# Fitting an antibody to a Brochothrix transcriptional antiterminator

A methionine on a helix of the target, a transcriptional antiterminator from Brochothrix, lay against two heavy-chain loops of the starting antibody. The binder was an Fv, with a heavy chain (HC) and a light chain (LC), each numbered sequentially. Every structure was computed, and every effect came from comparing predicted interfaces, not from measurement.

Target sequence: MILPIDAQMIIDESEDRERTAEVVAHTLALMSVQAIVPTEIQVVVLTNHLNEMVKRARLSEKMMTIDPSMFSDVSSESLALATEVVQMIGNLPEDELYLLSIHFETAKYN

Starting design: VH: QVQLVQSGAEVKKPGASVKVSCKAFGYNFTTYFLHWVRQAPGQGLEWVGWILPGSGIINYAQKFQGRVTMTRDTSISTAYMELSRLRSDDTAVYYCARNKLSRSIFDIWGQGTMVTVSS VL: DIQMTQSPSSVSASVGDRVTIACRASESIGKQLNWYQQRPGKAPQLLIYASSTLQSGVPSRFSGSGSGTDFTLTINSLQPEDFATYYCQQLVVFFSTFGGGTKLEIK

This is the structural model for those sequences.
């Protein structure tokens, strides 16, 4: 699948180019299996977020903790997809899944 | 009863900083994103950024990166936006707005805070 | 960045008229388009979200349509209280852009 130009630029300029490319491709494949079809701009924003997560994992930087109850209206499908991506990246607190899940949840309603 | 109440008008000189407050009433302050939006006199709306009050996580528009700081005090349900190195084109009404997390909308807005930057 | 272009920049109309305001996104945003009304001296208020869904409490004379890049807000049977400026907004996940606004003046 051809990425939007701006998403490809994020990957090309990444300090973690190969890993970010792998994570983005895997995430888009997971979305496709779930029939989630993001717009081009949603792909760009998602790519940027994934690149930052890969960077945090490499640097062992911690995101601030998140109260899960804030995401009670996010579907179990979106949370599960986000959980799988966080586990694929590795070396991240599970709390990373919550903000990531919003990308999937909003794209479900395109 | 749900509302956002902002601090009063400010007059500043170029080069100074300003800190605007936004106090939440009637809802759980920590469970909604809080955005800041500004509007120069006679102009349209310009997005500044957001804070997630429960965690303190922030995201700033690129134009404001390096000059804006968003903070909060959850004990008094109050968010703050500080803008530094003010210049005359920062003159605007600054609004806070609540973002319903999964709906991509700003459903409740503060009344606005006029910030005037003049020599 | 997504640019949001509104037209016209202003319009004058009479009470009872039908008014249509356009908003164009520089690239497809699906249906992720909101409309706000701002009365003079007041904060904006949400009218329509997801392109066509009317916010609770908003009069039925307001309607929205469109997807992709082209969106419209329609006001049927214009009332005196509809004198305001109208803004479209895209909000893709965590990033927002507003249109330049359309000022509606009542004759």
């Amino acid at each position: 699948m051809i990425l939007p130009i701006d998403a490809q630029m994020i990957i090309d300029e990444s300090e973690d180019r190969e890993r970010t490319a792998e994570v983005v491709a895997h995430t888009l494949a997971l979305m496709s299996v779930q029939a989630i079809v993001p717009t081009e701009i949603q792909v760009v924003v998602l790519t940027n977020h994934l690149n930052e997560m890969v960077k945090r994992a490499r640097l062992s930087e911690k995101m601030m903790t998140i109260d899960p109850s804030m995401f009670s209206d996010v579907s179990s499908e979106s949370l599960a997809l986000a959980t799988e991506v966080v586990q694929m990246i590795g070396n991240l607190p599970e709390d990373e899944l919550y903000l990531l899940s919003i990308h999937f949840e909003t794209a479900k309603y395109n | 009863q749900v509302q956002l109440v902002q601090s009063g008008a400010e007059v500043k000189k170029p080069g100074a900083s300003v800190k605007v407050s936004c106090k939440a009433f009637g809802y759980n302050f920590t469970t909604y994103f809080l955005h800041w939006v500004r509007q120069a006199p006679g102009q349209g709306l310009e997005w500044v950024g957001w804070i997630l009050p429960g965690s303190g996580i922030i995201n700033y528009a690129q134009k404001f990166q390096g000059r804006v700081t968003m903070t909060r005090d959850t004990s008094i349900s109050t968010a703050y936006m500080e803008l530094s190195r003010l210049r005359s084109d920062d003159t605007a009404v600054y609004y806070c707005a609540r973002n319903k997390l999964s709906r991509s909308i700003f459903d409740i807005w503060g009344q606005g805070t006029m910030v005037t930057v003049s020599s | 960045d997504i640019q949001m272009t509104q037209s016209p920049s202003s319009v004058s109309a009479s009470v009872g008229d039908r008014v249509t305001i356009a908003c164009r996104a520089s690239e497809s945003i699906g249906k992720q388009l909101n409309w706000y009304q701002q009365r003079p001296g007041k904060a904006p208020q949400l009218l329509i979200y997801a392109s066509s869904t009317l916010q609770s409490g908003v009069p039925s004379r307001f309607s929205g349509s469109g997807s992709g890049t082209d969106f419209t807000l329609t006001i049927n049977s214009l009332q005196p209280e509809d004198f305001a400026t109208y803004y479209c907004q895209q909000l893709v996940v965590f990033f927002s852009t507003f249109g330049g606004g359309t000022k509606l003046e009542i004759k």

Initially, the HC loops covered target M70, F71, L99 and I102, while LC CDR3 stretched from target I41 to H103. Each candidate was made from the working design, meaning the best design so far.

## 1. HC S55E

HC S55, in CDR2, only brushed target M64 and T65. The edit HC S55E probably made a far worse binder and was dropped.

The candidate could not be placed reliably on the target. One possible reason was that glutamate brought a negative charge near target D67.

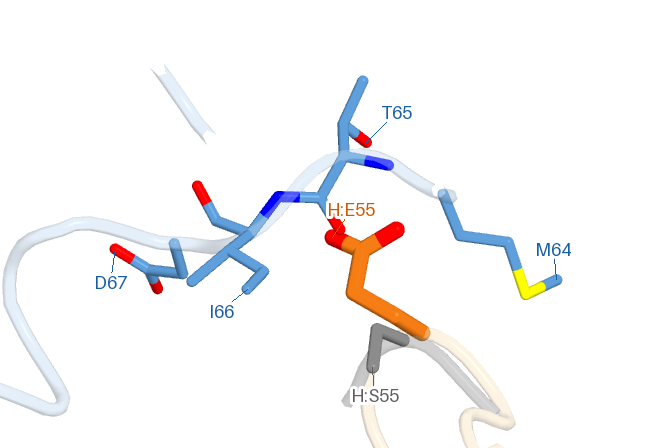
HC S55E is laid onto the earlier pose, with the old side chain gray, the new one orange, and target M64, T65, I66 and D67 blue. Here and below, any dashes link polar atoms that lie close in one sampled model; the text follows the consensus of the predictions, so the two can differ.

## 2. HC L52Y + HC S102H

HC L52, in CDR2, rested against target M70, and HC S102, in CDR3, hydrogen-bonded to target D73. With both replaced by rings, the candidate likely ranked far below the working design as a binder and was set aside.

No dependable pose emerged. Either ring may have crowded the interface, but their effects could not be separated.

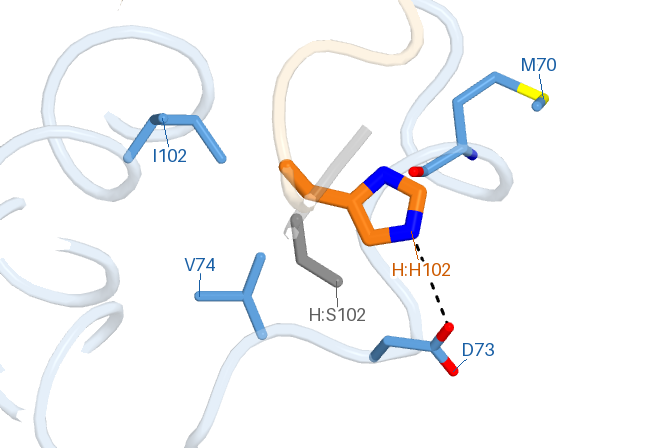
HC S102H is shown with target M70, D73, V74 and I102.

## 3. HC T30V + HC F33Y

In HC CDR1, T30 grazed target M70 and F33 lay against target L99. The HC T30V + HC F33Y candidate was predicted to bind far more weakly than the working design, which stayed unchanged.

Its placement was uncertain. Burying a tyrosine hydroxyl beside leucine could have been costly, although losing the threonine hydroxyl might also have mattered.

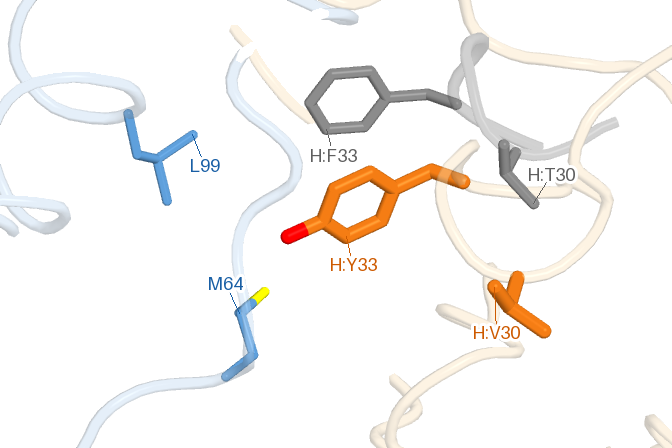
HC T30V + HC F33Y is shown with target M64 and L99.

## 4. HC G56W + HC S102K

HC G56, in CDR2, scarcely reached target M64, while HC S102 held its hydrogen bond to target D73. These edits left a weaker predicted binder and were not kept.

HC W56 settled against target M64, and HC K102 met target Y109 instead of bonding to D73. LC V93 gained contact with target T106, while LC E27 came near the similarly charged target D6. The lost bond or added repulsion may have outweighed the new packing.

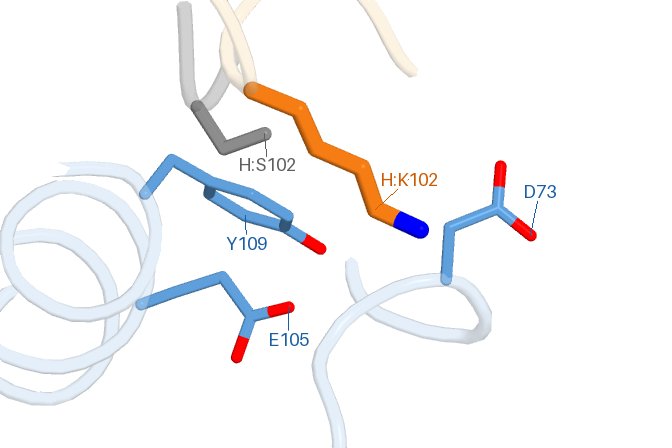
HC S102K is shown with target D73, E105 and Y109, the old binder laid onto the new pose.

## 5. HC L52W

This edit put tryptophan in place of the HC CDR2 leucine that touched target M70. Binding was likely looser than in the working design, so leucine stayed.

No trustworthy contacts could be read. Together with the earlier tyrosine candidate, the result suggested limited room for an aromatic ring here.

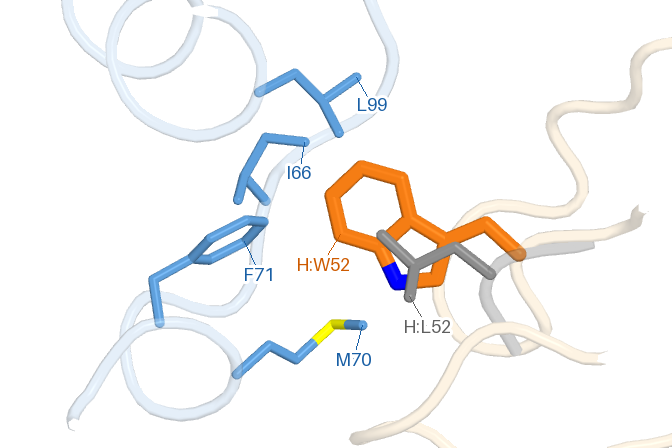
HC L52W is shown with target I66, M70, F71 and L99.

## 6. HC L101H + LC G30Y

HC L101, in CDR3, nestled against target F71 and I102, and LC G30, in CDR1, lightly touched target T39. The pair probably made a much poorer binder and was discarded.

The pose was unresolved. Polar histidine may have suited the hydrophobic patch badly, or tyrosine may have overfilled the space beside glycine.

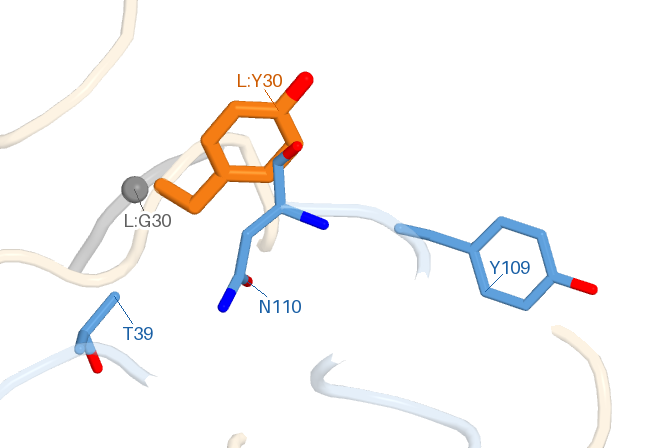
LC G30Y is laid onto the earlier pose beside target T39, Y109 and N110.

## 7. HC I57L + LC G30R

HC I57, in CDR2, contacted target I66 and L99, while LC G30 skimmed target T39. With these edits, predicted binding fell far below that of the working design, and neither was retained.

There was no reliable pose to explain why. Altered branching at HC 57 and a long, charged side chain at LC 30 were both plausible causes.

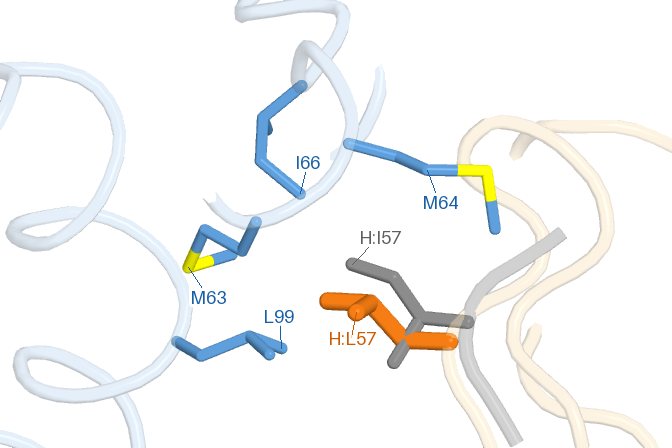
HC I57L is shown with target M63, M64, I66 and L99.

## 8. HC T31L + HC S55T

HC T31, in CDR1, leaned on target M70, and HC S55 lay at the fringe of target M64 and T65. This candidate was modelled as a weaker binder than the working design and went no further.

Both edits added nonpolar bulk, but without a credible placement the loss remained unexplained.

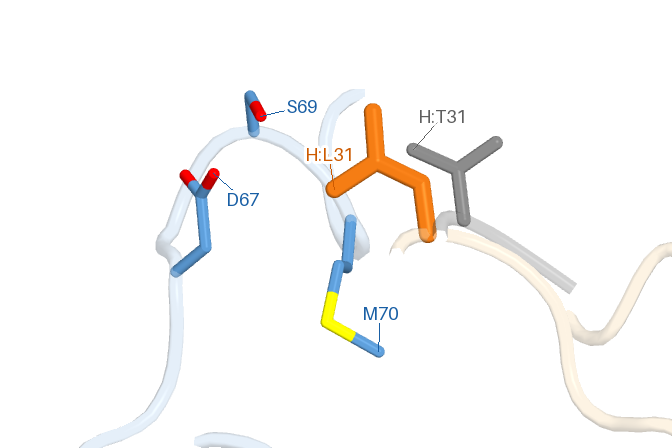
HC T31L is shown with target D67, S69 and M70.

## 9. HC G56V + LC E27I

HC G56 made glancing contact with target M64, and LC E27, in CDR1, sat near another acid, target E40. The edits left predicted binding about the same, so the working design was unchanged.

HC V56 packed against target M64, and LC I27 against target E40 and I41. Target I41 also gained a backbone-to-backbone hydrogen bond with LC S28 and contact with LC I29. However, LC F94 lost contact with target H103, which may have offset the extra packing and the relief of repulsion.

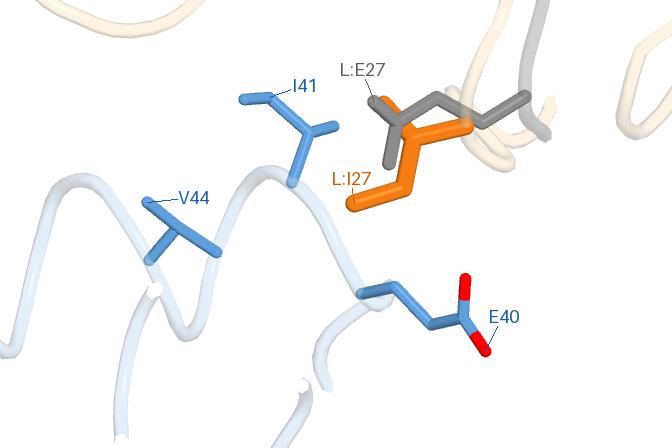
LC E27I is shown with target E40, I41 and V44.

## 10. HC T31R + HC L101V

HC T31 touched target M70, and HC L101 covered target F71 and I102. Binding was likely tighter with this pair, and the candidate became the working design.

HC R31 reached target S69, while the smaller HC V101 kept leucine's partners. HC F33 gained contact with target I102, and LC V93 with target T106. Valine may have let neighbouring loops settle closer, or arginine's reach may have helped; neither edit was tested alone.

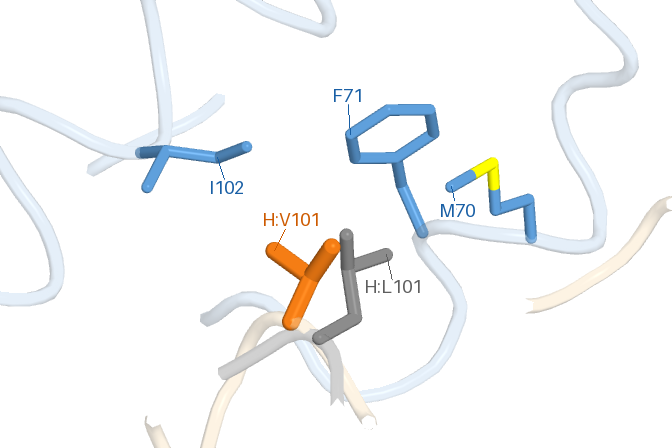
HC L101V is shown with target M70, F71 and I102.

## 11. LC G30A + LC V93P

LC G30 now brushed target T39 and N110, and LC V93, in CDR3, lay against target H103 and T106. This was probably a better binder, and both edits were carried forward.

LC A30 met target N110, and LC P93 spanned target I102, H103 and T106. HC V101 also reached target M70, and LC F95 reached target I41. Both edits restrict backbone freedom, so the pair may have steadied the loops while improving their fit.

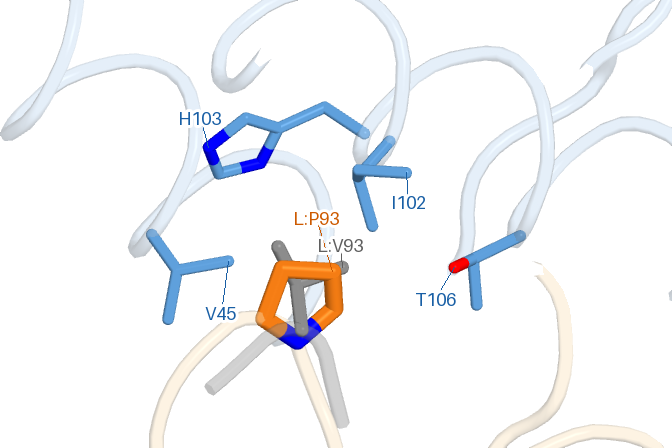
LC V93P is shown with target V45, I102, H103 and T106.

## 12. HC I57L + LC F94N

HC I57 touched target I66 and L99, while LC F94, in CDR3, covered target L99, I102 and H103. With these edits, the binder likely ranked far below the working design, and both were rejected.

HC L57 only grazed target M63, I66 and L99, and LC N94 contacted target V45 instead of the ring's former partners. HC V101 lost its packing with target M70 and F71, as did LC V92 with target I41. The hydrophobic centre seemed to have loosened. HC I57L had now appeared in two large losses, though never alone.

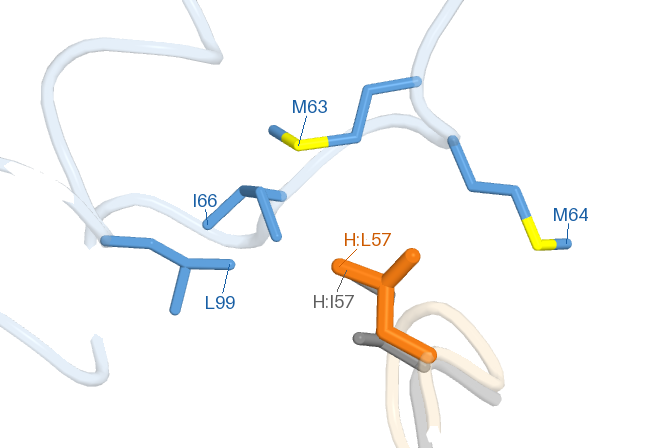
HC I57L is shown with target M63, M64, I66 and L99.

## 13. HC S55N

HC S55 still made only marginal contact with target M64 and T65. The HC S55N candidate was predicted to bind about as well as the working design, so serine remained.

HC N55 hydrogen-bonded to the backbone of target T65. At an interface edge, such a bond may merely replace one to water. Tolerance of neutral asparagine also suggested that glutamate's charge or length had caused the earlier loss.

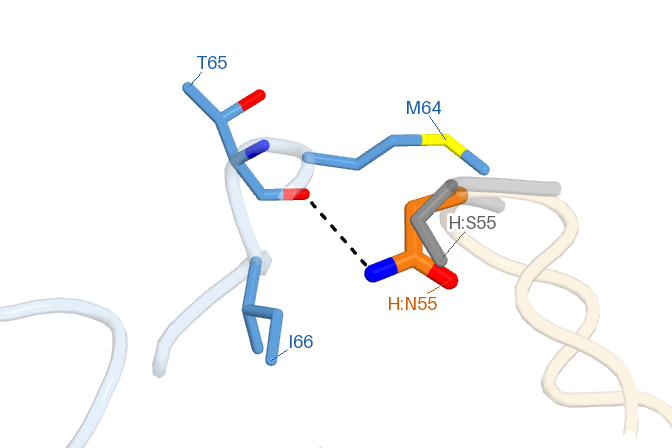
HC S55N is shown with target M64, T65 and I66.

## 14. LC P93N

LC P93 sat against target I102, H103 and T106. Replacing it with asparagine left a weaker predicted binder, and proline was kept.

LC N93 hydrogen-bonded to target H103 and T106 and still packed against H103, but no longer against I102. LC F95 also lost contact with target I41. The new bonds apparently did not repay the loss of proline's nonpolar surface or rigidity.

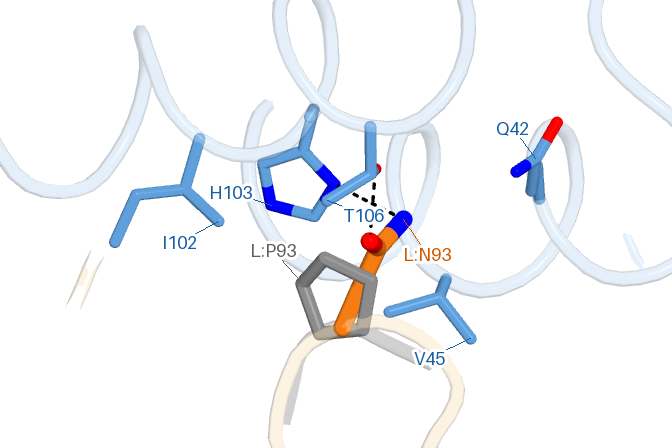
LC P93N is shown with target Q42, V45, I102, H103 and T106.

## 15. LC Q32H

LC Q32, in CDR1, lay against target T106 and hydrogen-bonded to its backbone and to target N110. With histidine there, binding was likely tighter, and the edit joined the working design.

LC H32 preserved those interactions and added packing against target Y109, although HC V101 lost contact with target M70. The ring probably helped by supplying a flat surface while retaining glutamine's polar role.

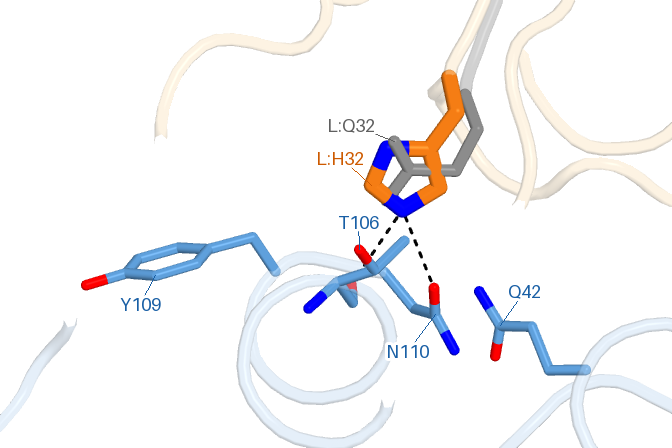
LC Q32H is shown with target Q42, T106, Y109 and N110.

## The resulting design and the target's preferences

Candidate 15 was the best overall, carrying HC T31R + HC L101V + LC G30A + LC Q32H + LC V93P. It was predicted to bind far better than the starting design, with a confidently modelled interface.

Final design: VH: QVQLVQSGAEVKKPGASVKVSCKAFGYNFTRYFLHWVRQAPGQGLEWVGWILPGSGIINYAQKFQGRVTMTRDTSISTAYMELSRLRSDDTAVYYCARNKVSRSIFDIWGQGTMVTVSS VL: DIQMTQSPSSVSASVGDRVTIACRASESIAKHLNWYQQRPGKAPQLLIYASSTLQSGVPSRFSGSGSGTDFTLTINSLQPEDFATYYCQQLVPFFSTFGGGTKLEIK

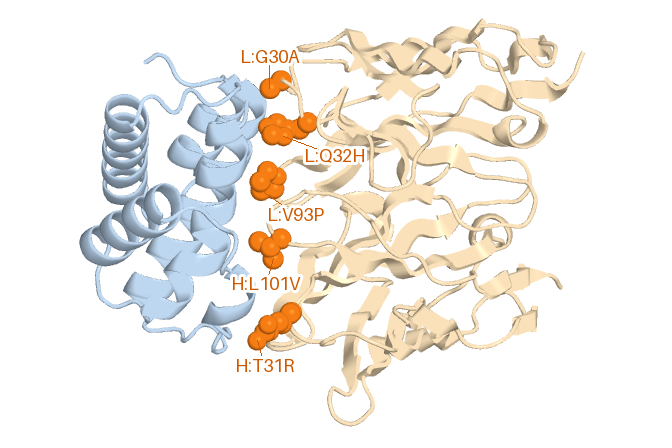
The final complex shows the target in pale blue and the binder in pale orange, with side chains that differ from the start as orange spheres.

The predictions favored a closely fitted hydrophobic centre. Phenylalanines at HC 33 and LC 94 covered target L99 and I102. Among the aliphatic side chains, HC L52 met target M70, HC I57 met target M63, I66 and L99, and HC V101 met target F71 and I102. LC P93 fitted against target I102, H103 and T106, while LC V92 and F95 covered target I41 and V45, with LC I2 also touching I41.

Around that centre, the favored design used polar side chains that also packed. HC R31 finally hydrogen-bonded to target S69 and lay against M70, while LC H32 engaged target T106, Y109 and N110. Small residues sat at LC 30, beside target N110, and HC 102, beside target D73.

Single edits argued against glutamate at HC 55, tryptophan at HC 52 and asparagine at LC 93. Paired edits cautioned, less specifically, against added polarity in the centre, leucine at HC 57, and large residues at LC 30 or HC 102. Overall, the predictions favored adding contacts while keeping the central packing largely intact, and an extra hydrogen bond alone was not enough.